# A nanobody against a two-component response regulator

The target is a two-component response regulator from Gammaproteobacteria, possibly a single domain of it: MRSKLLIVEGNQDIAGILADYFEVQGAEVDFATNGELGFKLALESNFDAIILDLMLPKMDGLSVAKELRKQGCTTPILMLTALDDKQDLLNGFESGADDYLAKPFDLDVLNARISALIKRQQGRRSLRHIKIRQPRVKHG

The starting binder is a nanobody of 113 residues: QVQLQESGGGLVQAGGSLRLSCAASGNSISDFPTGWYRQAPGKEREFVAAIWLLGNTLYADSVKGRFTISRDNAKNTVYLQMNSLKPEDTAVYYCASLSGDYWGQGTQVTVSS

A model of the two together, with the target as the first chain:
Amino acid sequence: MRSKLLIVEGNQDIAGILADYFEVQGAEVDFATNGELGFKLALESNFDAIILDLMLPKMDGLSVAKELRKQGCTTPILMLTALDDKQDLLNGFESGADDYLAKPFDLDVLNARISALIKRQQGRRSLRHIKIRQPRVKHG
Amino acid sequence: QVQLQESGGGLVQAGGSLRLSCAASGNSISDFPTGWYRQAPGKEREFVAAIWLLGNTLYADSVKGRFTISRDNAKNTVYLQMNSLKPEDTAVYYCASLSGDYWGQGTQVTVSS
Repeated sequence: MRSKLLIVEGNQDIAGILADYFEVQGAEVDFATNGELGFKLALESNFDAIILDLMLPKMDGLSVAKELRKQGCTTPILMLTALDDKQDLLNGFESGADDYLAKPFDLDVLNARISALIKRQQGRRSLRHIKIRQPRVKHG
Repeated sequence: QVQLQESGGGLVQAGGSLRLSCAASGNSISDFPTGWYRQAPGKEREFVAAIWLLGNTLYADSVKGRFTISRDNAKNTVYLQMNSLKPEDTAVYYCASLSGDYWGQGTQVTVSS
């Protein structure tokens, strides 16, 4: 299955490792070095999932996820965070992410979580299509 | 419209246990990450625990090892099992989506010494 992934990560070494890994897995990967670019790309293209670092230049990952959800983006988001930032992530901040993974992380674990989020979203779309076959008015 | 309703709060002696429930209606609880927050008198609201879509959990340091968050998709409910309760756990406990879009009304937990 050819998935299209967006990686939003300011650390070029980490981004390179992620891009190489997922491309070997057969994914199409786009890359953003800061939150503002990540936000723009996520709205301009259809991605199957977004791997989003918490600590980003310009616009932090929490703000990116929140603003994407405000724009109606339902793309699965997995947040990458430093271990010591997890409580600050949720303490007083709202999150639009669907899952998280602490750095340092196992690439196979990341892949498994991304794959599960993609599959879950595809199942949600199938259920929504079944409901939509009747009225097309609302989904919440 | 999503609605969250907490239950299970009450008065309990220190060292005791309570289980809070957060029942969702209007949407599946499996559609969004859910968390518990609490607010004690005269203090700011603070994070307690969260459960993410794939079952990953996160706890505030003050409750690690004593509290357990879980989800029952069939009952459309998230739970907070609170063990070894301390007077410092006295607060109104709120269930909320982690996005901040949906909040319950809160349930009072009072731990007496």

Residues are numbered sequentially along each chain, not by an antibody scheme. Every structure and every effect on binding described here comes from computation, not experiment.

The site spans two helices of the target and the loop and strand between them. The nanobody's CDR2 lies across it, with Trp52 against target Leu90 and Ala97 through Tyr100. CDR1 reaches target Arg120, and the CDR3 backbone hydrogen-bonds to target Ser95. Each mutant is built on, and compared with, the baseline, meaning the best design so far.

## The loops around the site

With Leu58Tyr/Tyr59Pro/Ser99Phe, predicted affinity worsens sharply. In the baseline, binder Leu58 rests on target Lys86 and Leu90, Tyr59 grazes target Gln87, and Ser99 bonds backbone to backbone with target Ser95. The mutant has no reliable pose. Added bulk or proline's restricted backbone could be responsible, but the mutations cannot be separated.

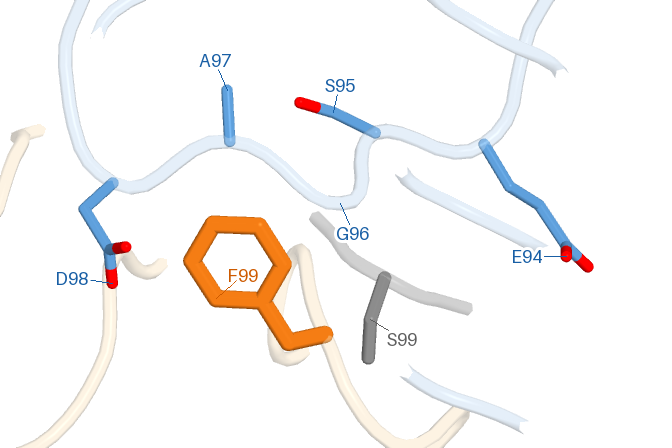
Ser99Phe near target Glu94 to Asp98, with the old side chain gray, the new one orange and target residues blue. Only one of the repeated predictions is pictured each time, with dashes for its possible hydrogen bonds; some don't hold up in repeat predictions, and the text doesn't count them.

Ser99Asn alone is predicted to reduce affinity, and its placement is also uncertain. Asparagine could in principle keep the backbone bond to target Ser95, so that contact does not explain the loss. Space here may suit a small side chain.

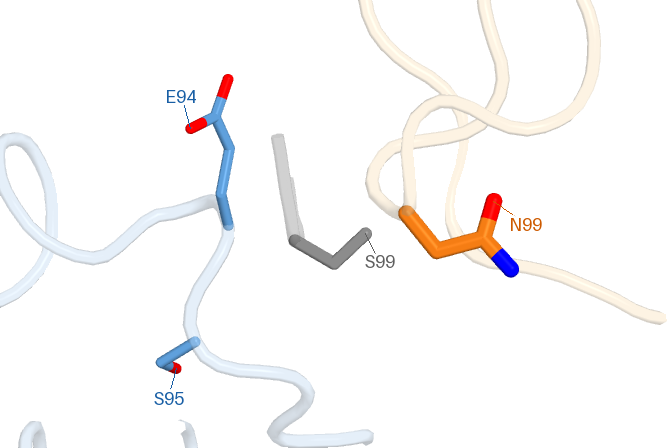
Ser99Asn beside target Glu94 and Ser95.

Ser30Asp/Asp31Trp/Trp52Arg presumably makes the binder far inferior to the baseline. Binder Ser30 normally bonds to target Arg120 through its backbone, Asp31 forms a salt bridge with that arginine, and Trp52 covers the middle of the site. The mutant removes both the acid at 31 and the central ring and yields no dependable pose, leaving each mutation's share unknown.

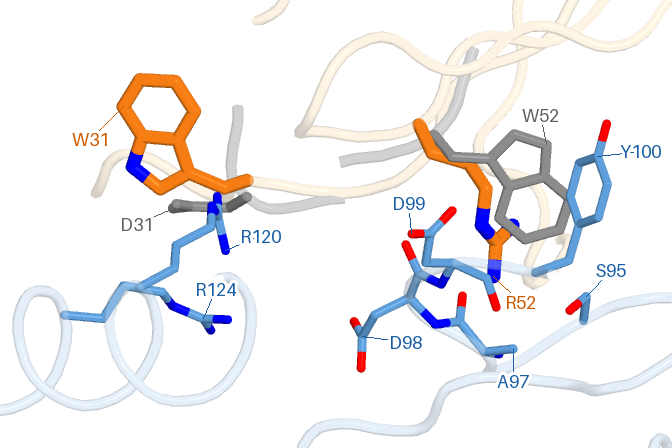
Trp52Arg and Asp31Trp, laid onto the earlier design's pose, with target Asp98, Tyr100, Arg120 and Arg124.

## CDR2 against the helix and strand

With Leu54Gln, modelled affinity falls steeply. Binder Leu54 nestles against Arg113, Ala116 and Leu117 on a target helix, whereas the glutamine mutant cannot be placed reliably. A polar amide is probably a poor partner for this largely nonpolar patch.

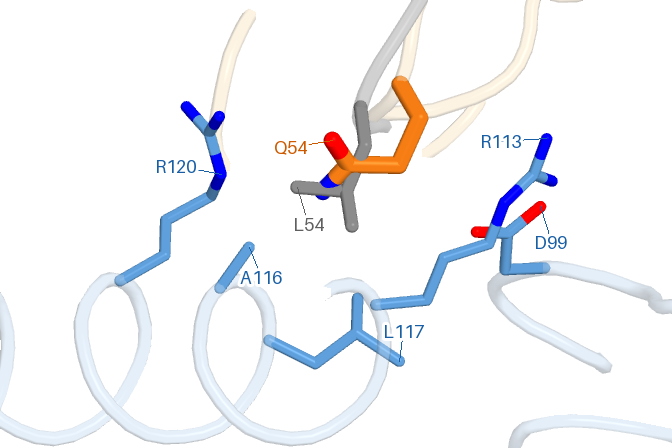
Leu54Gln with target Arg113, Ala116 and Leu117.

Leu54Glu is likewise predicted to be strongly affinity-reducing, again without a clear pose. The nearby target arginines might seem to invite an acid, but the two mutants together suggest that hydrophobic packing matters more here.

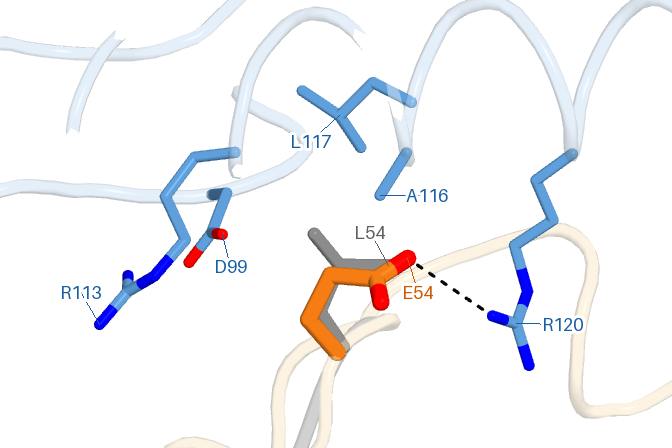
Leu54Glu with target Asp99, Arg113, Leu117 and Arg120.

Trp52Phe is expected to bind better than the baseline, and replaces it. The smaller ring keeps target Asp98, Asp99 and Tyr100, gives up Leu90 and Ala97, and picks up Phe93. Binder Leu58 now also reaches target Phe93 and Tyr100, while binder Tyr37 bonds to the Phe93 backbone. Less bulk apparently lets the surfaces settle together around that target ring.

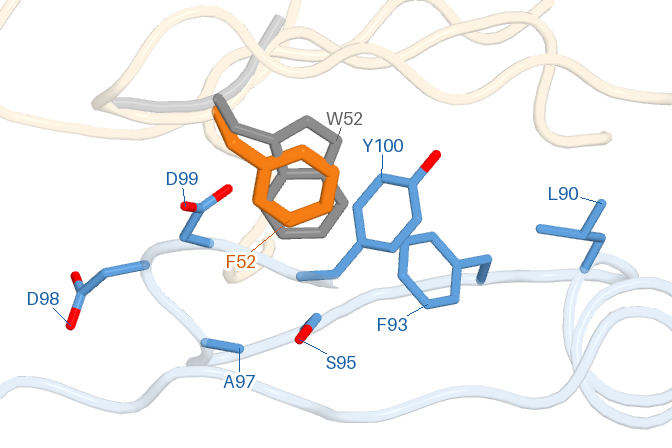
Trp52Phe among target Leu90, Phe93, Asp98 and Tyr100.

## Contacts across the three CDRs

With Leu98Lys, predicted affinity improves, and the lysine is carried forward. Binder Leu98 lies against target Phe93 and Ser95, with a backbone bond to the latter, yet lysine makes no lasting contact. Elsewhere, binder Asp31 gains a salt bridge to target Arg124 and Pro33 meets target Phe93, while Tyr37, Thr57 and Leu58 each lose an interaction. The benefit may come from this rearrangement, since the lysine's own contacts do not explain it.

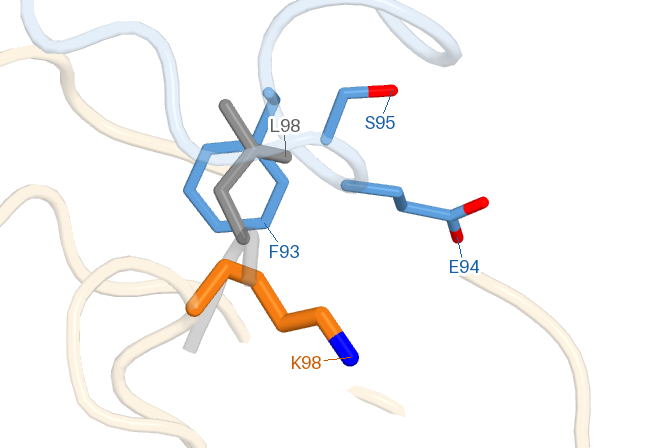
Leu98Lys near target Phe93, Glu94 and Ser95.

Thr57Leu is computed to be roughly affinity-neutral and is not kept. Either side chain only brushes target Tyr100, which probably explains the indifference. Binder Leu53 gains contact with target Arg120, while Asp31 loses its bridge to target Arg124.

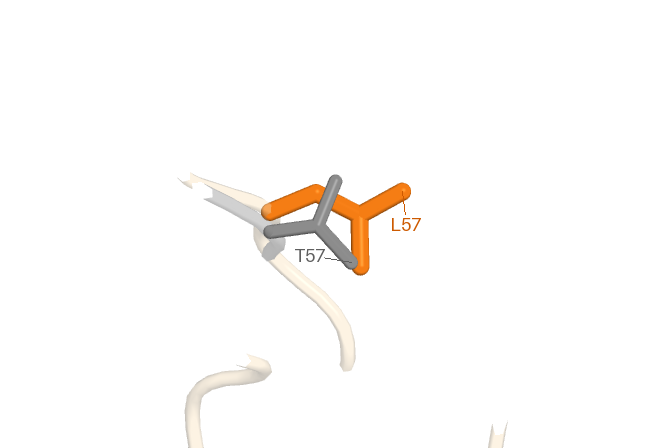
Thr57Leu, with no target residue close enough to be drawn.

Pro33Lys presumably leaves the binder far weaker than the baseline. Binder Pro33 sits against target Phe93 and Asp98. Although lysine could pair with that aspartate, no credible pose emerges. Proline's compact ring, or the shape it gives CDR1, may be what counts.

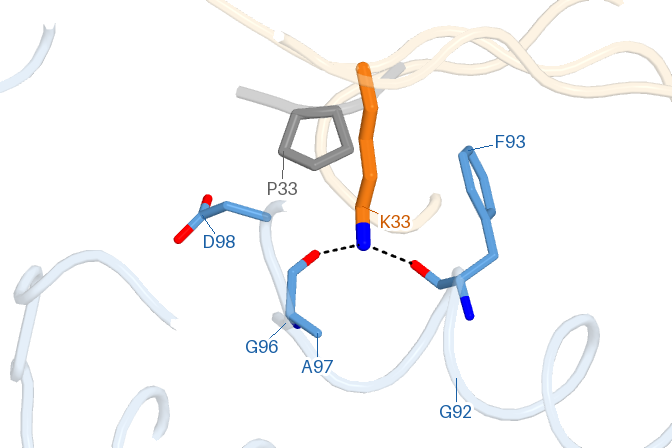
Pro33Lys with target Phe93, Gly96 and Asp98.

With the reversion Phe52Trp, predicted affinity worsens. Tryptophan keeps the phenylalanine's partners and adds target Gly92 and Ala97. Touching more residues need not mean fitting better, and the smaller ring is favored with either leucine or lysine at binder position 98.

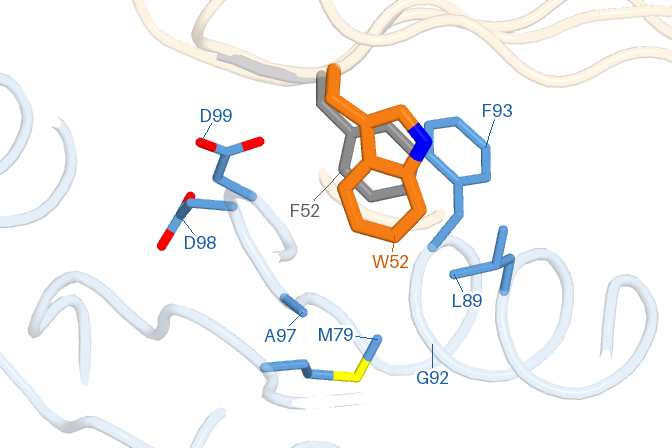
Phe52Trp with target Gly92, Phe93, Ala97 and Asp98.

Ala50Leu/Asn56Gln/Lys98Arg is predicted to enhance affinity and becomes the baseline. Binder Leu50 adds target Leu90 to the Phe93 contact that alanine makes. Gln56 keeps asparagine's hydrogen bond to target Asp99, and with its longer reach also bonds to the side chain and backbone of Tyr100 and leans on Arg113. Binder Arg98 merely skims target Thr74. The glutamine's network is a plausible source of the gain, but this mutant does not isolate it.

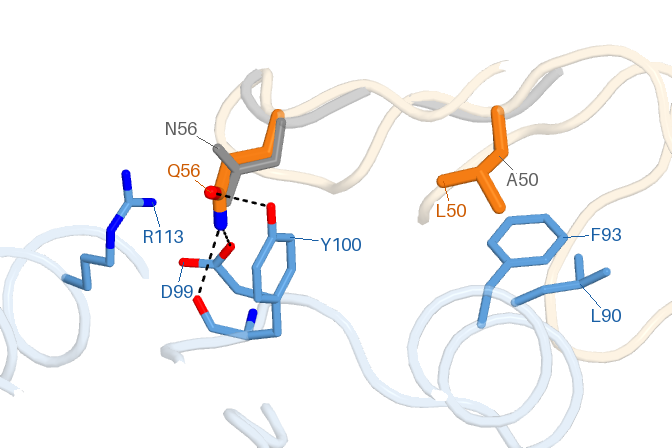
Asn56Gln and Ala50Leu with target Leu90, Phe93, Asp99, Tyr100 and Arg113.

Pro33Tyr is expected to bind far less well than the baseline. An aromatic ring might seem a natural neighbor for target Phe93, but no stable placement results. As with lysine, a large side chain probably crowds the site or disturbs the loop.

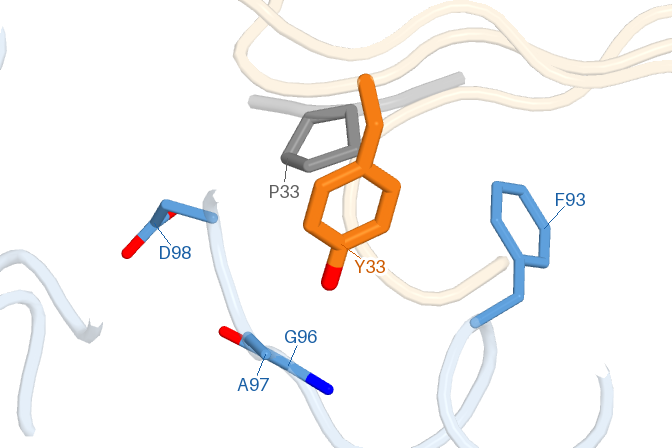
Pro33Tyr beside target Phe93 and Asp98.

With Leu50Ala, modelled affinity is about maintained, so the baseline keeps Leu50. Alanine still touches target Phe93 but loses Leu90, and a backbone bond from binder Ser99 to target Phe93 disappears. The triple mutant's gain therefore probably owes more to Gln56, Arg98 or both.

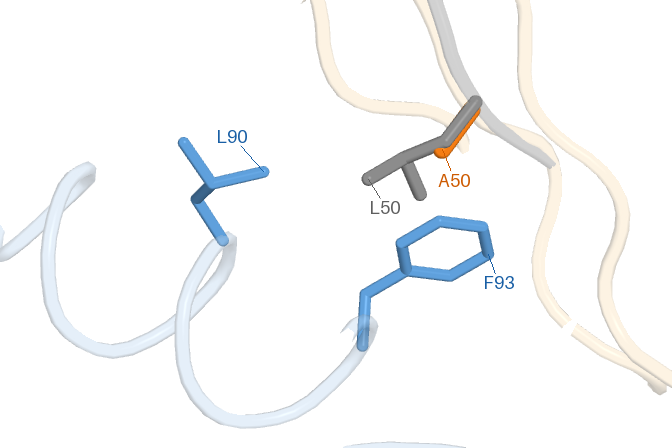
Leu50Ala with target Leu90 and Phe93.

## The target loop from Gly96 to Asp98

Arg98Asn is predicted to be affinity-enhancing and is carried forward. Where arginine hardly meets the target, asparagine lies against target Phe93 and Gly96 and hydrogen-bonds to the backbone of Gly96 and Ala97. A short, neutral amide suits exposed loop backbone, and this apparently outweighs contacts lost at binder Tyr37, Leu53 and Ser99.

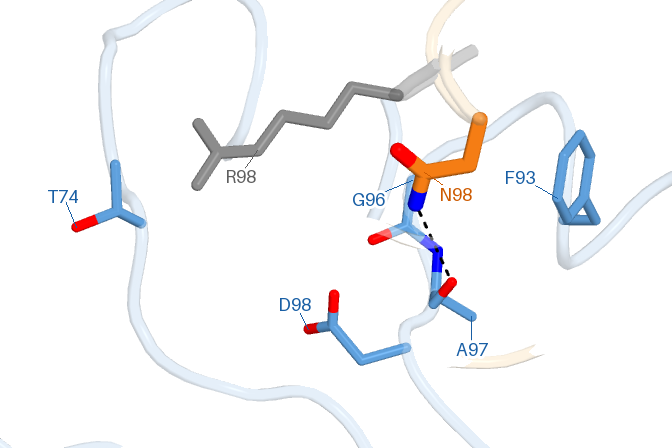
Arg98Asn with target Thr74, Phe93, Gly96 and Ala97.

Leu53Asn presumably makes the binder much poorer than the baseline. Binder Leu53 bonds backbone to backbone with target Asp98, and its side chain rests on Asp98 and Arg120. The mutant's pose is unresolved. Leucine may shield that bond and cover the nonpolar parts of both charged residues in a way asparagine cannot.

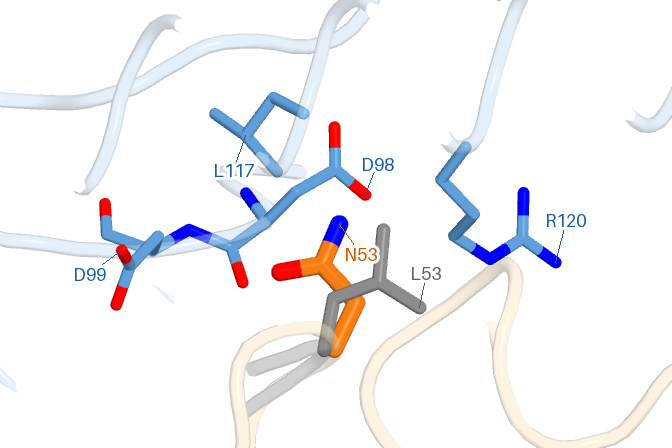
Leu53Asn, laid onto the earlier design's pose, near target Asp98, Leu117 and Arg120.

With Asn98Asp, predicted affinity drops sharply. The binder's new aspartate still touches target Phe93, but loses the bonds to Gly96 and Ala97 and sits close to the target's own Asp98. Though nearly the same shape as asparagine, it has no side-chain hydrogen-bond donor and probably suffers charge repulsion.

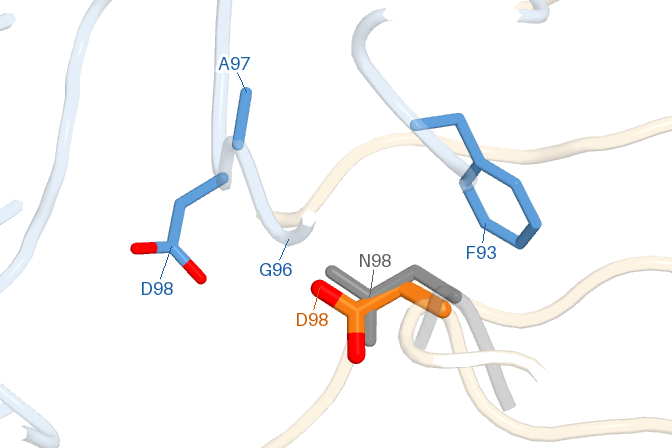
Binder Asn98Asp with target Phe93, Gly96, Ala97 and Asp98.

Leu53Arg is computed to be strongly affinity-reducing, with no trustworthy pose. Arginine could pair with target Asp98, but would also approach target Arg120. Taken with the asparagine result, this points to a need for nonpolar packing.

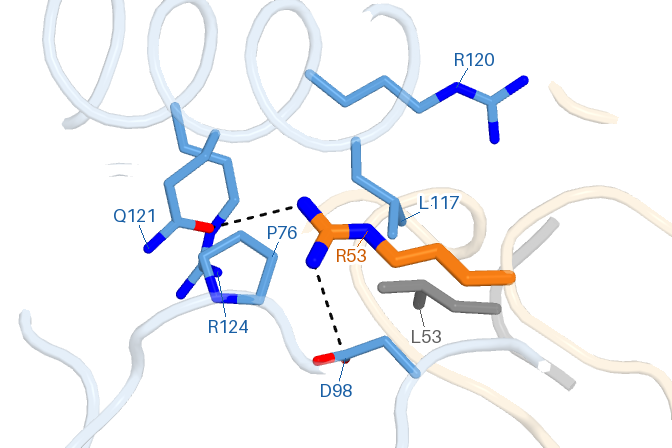
Leu53Arg near target Asp98, Leu117, Arg120 and Arg124.

Asn98Leu, which restores the starting residue, is expected to bind far worse than the baseline. Leucine touches target Phe93 and Glu94, but its side chain cannot hydrogen-bond to the loop, and binder Leu50 loses target Leu90. Since leucine is uncharged, the result suggests that asparagine's bonds matter in their own right, beyond avoiding repulsion.

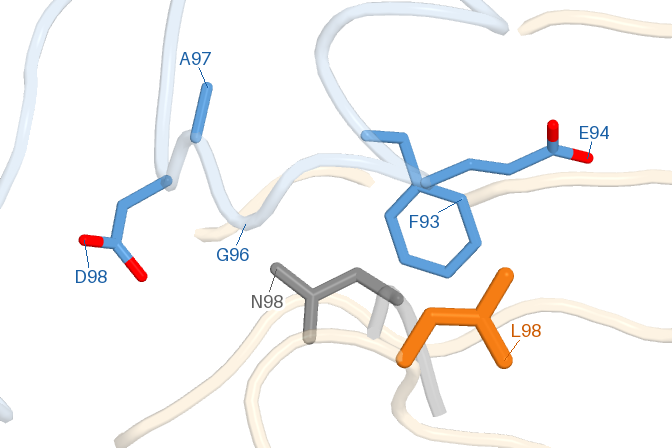
Asn98Leu with target Phe93, Glu94, Gly96 and Ala97.

## The whole interface

The best design carries Ala50Leu/Trp52Phe/Asn56Gln/Leu98Asn: QVQLQESGGGLVQAGGSLRLSCAASGNSISDFPTGWYRQAPGKEREFVALIFLLGQTLYADSVKGRFTISRDNAKNTVYLQMNSLKPEDTAVYYCASNSGDYWGQGTQVTVSS

It is predicted to bind far better than the starting nanobody, and its interface is modelled with confidence.

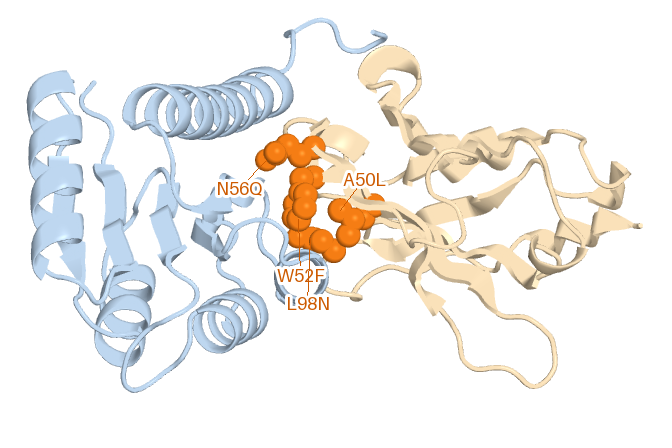
The final complex, with the target pale blue, the binder pale orange and the side chains that differ from the start as orange spheres.

## What this target wants from a binder

The predictions favor a hydrophobic CDR2 core. At binder position 52, phenylalanine is preferred to tryptophan against target Phe93 and Asp98 through Tyr100. Leucines at 53 and 54 cover target Asp98, Arg120 and the helix patch at Ala116 and Leu117, while compact Pro33 adjoins target Phe93.

Around this core, the models favor neutral amides: Asn98 for the backbone of target Gly96 and Ala97, and probably Gln56 for target Asp99 and Tyr100. Binder Asp31 pairs with target Arg120 and Leu58 covers target Leu90, although neither is tested alone. Positions 50 and 57 tolerate the swaps tried.

The predictions argue against polar or charged residues at binder positions 53 and 54, large ones at 33, aspartate or leucine at 98, and asparagine in place of Ser99. A nearby opposite charge on the target is not reason enough to give up a well-packed side chain.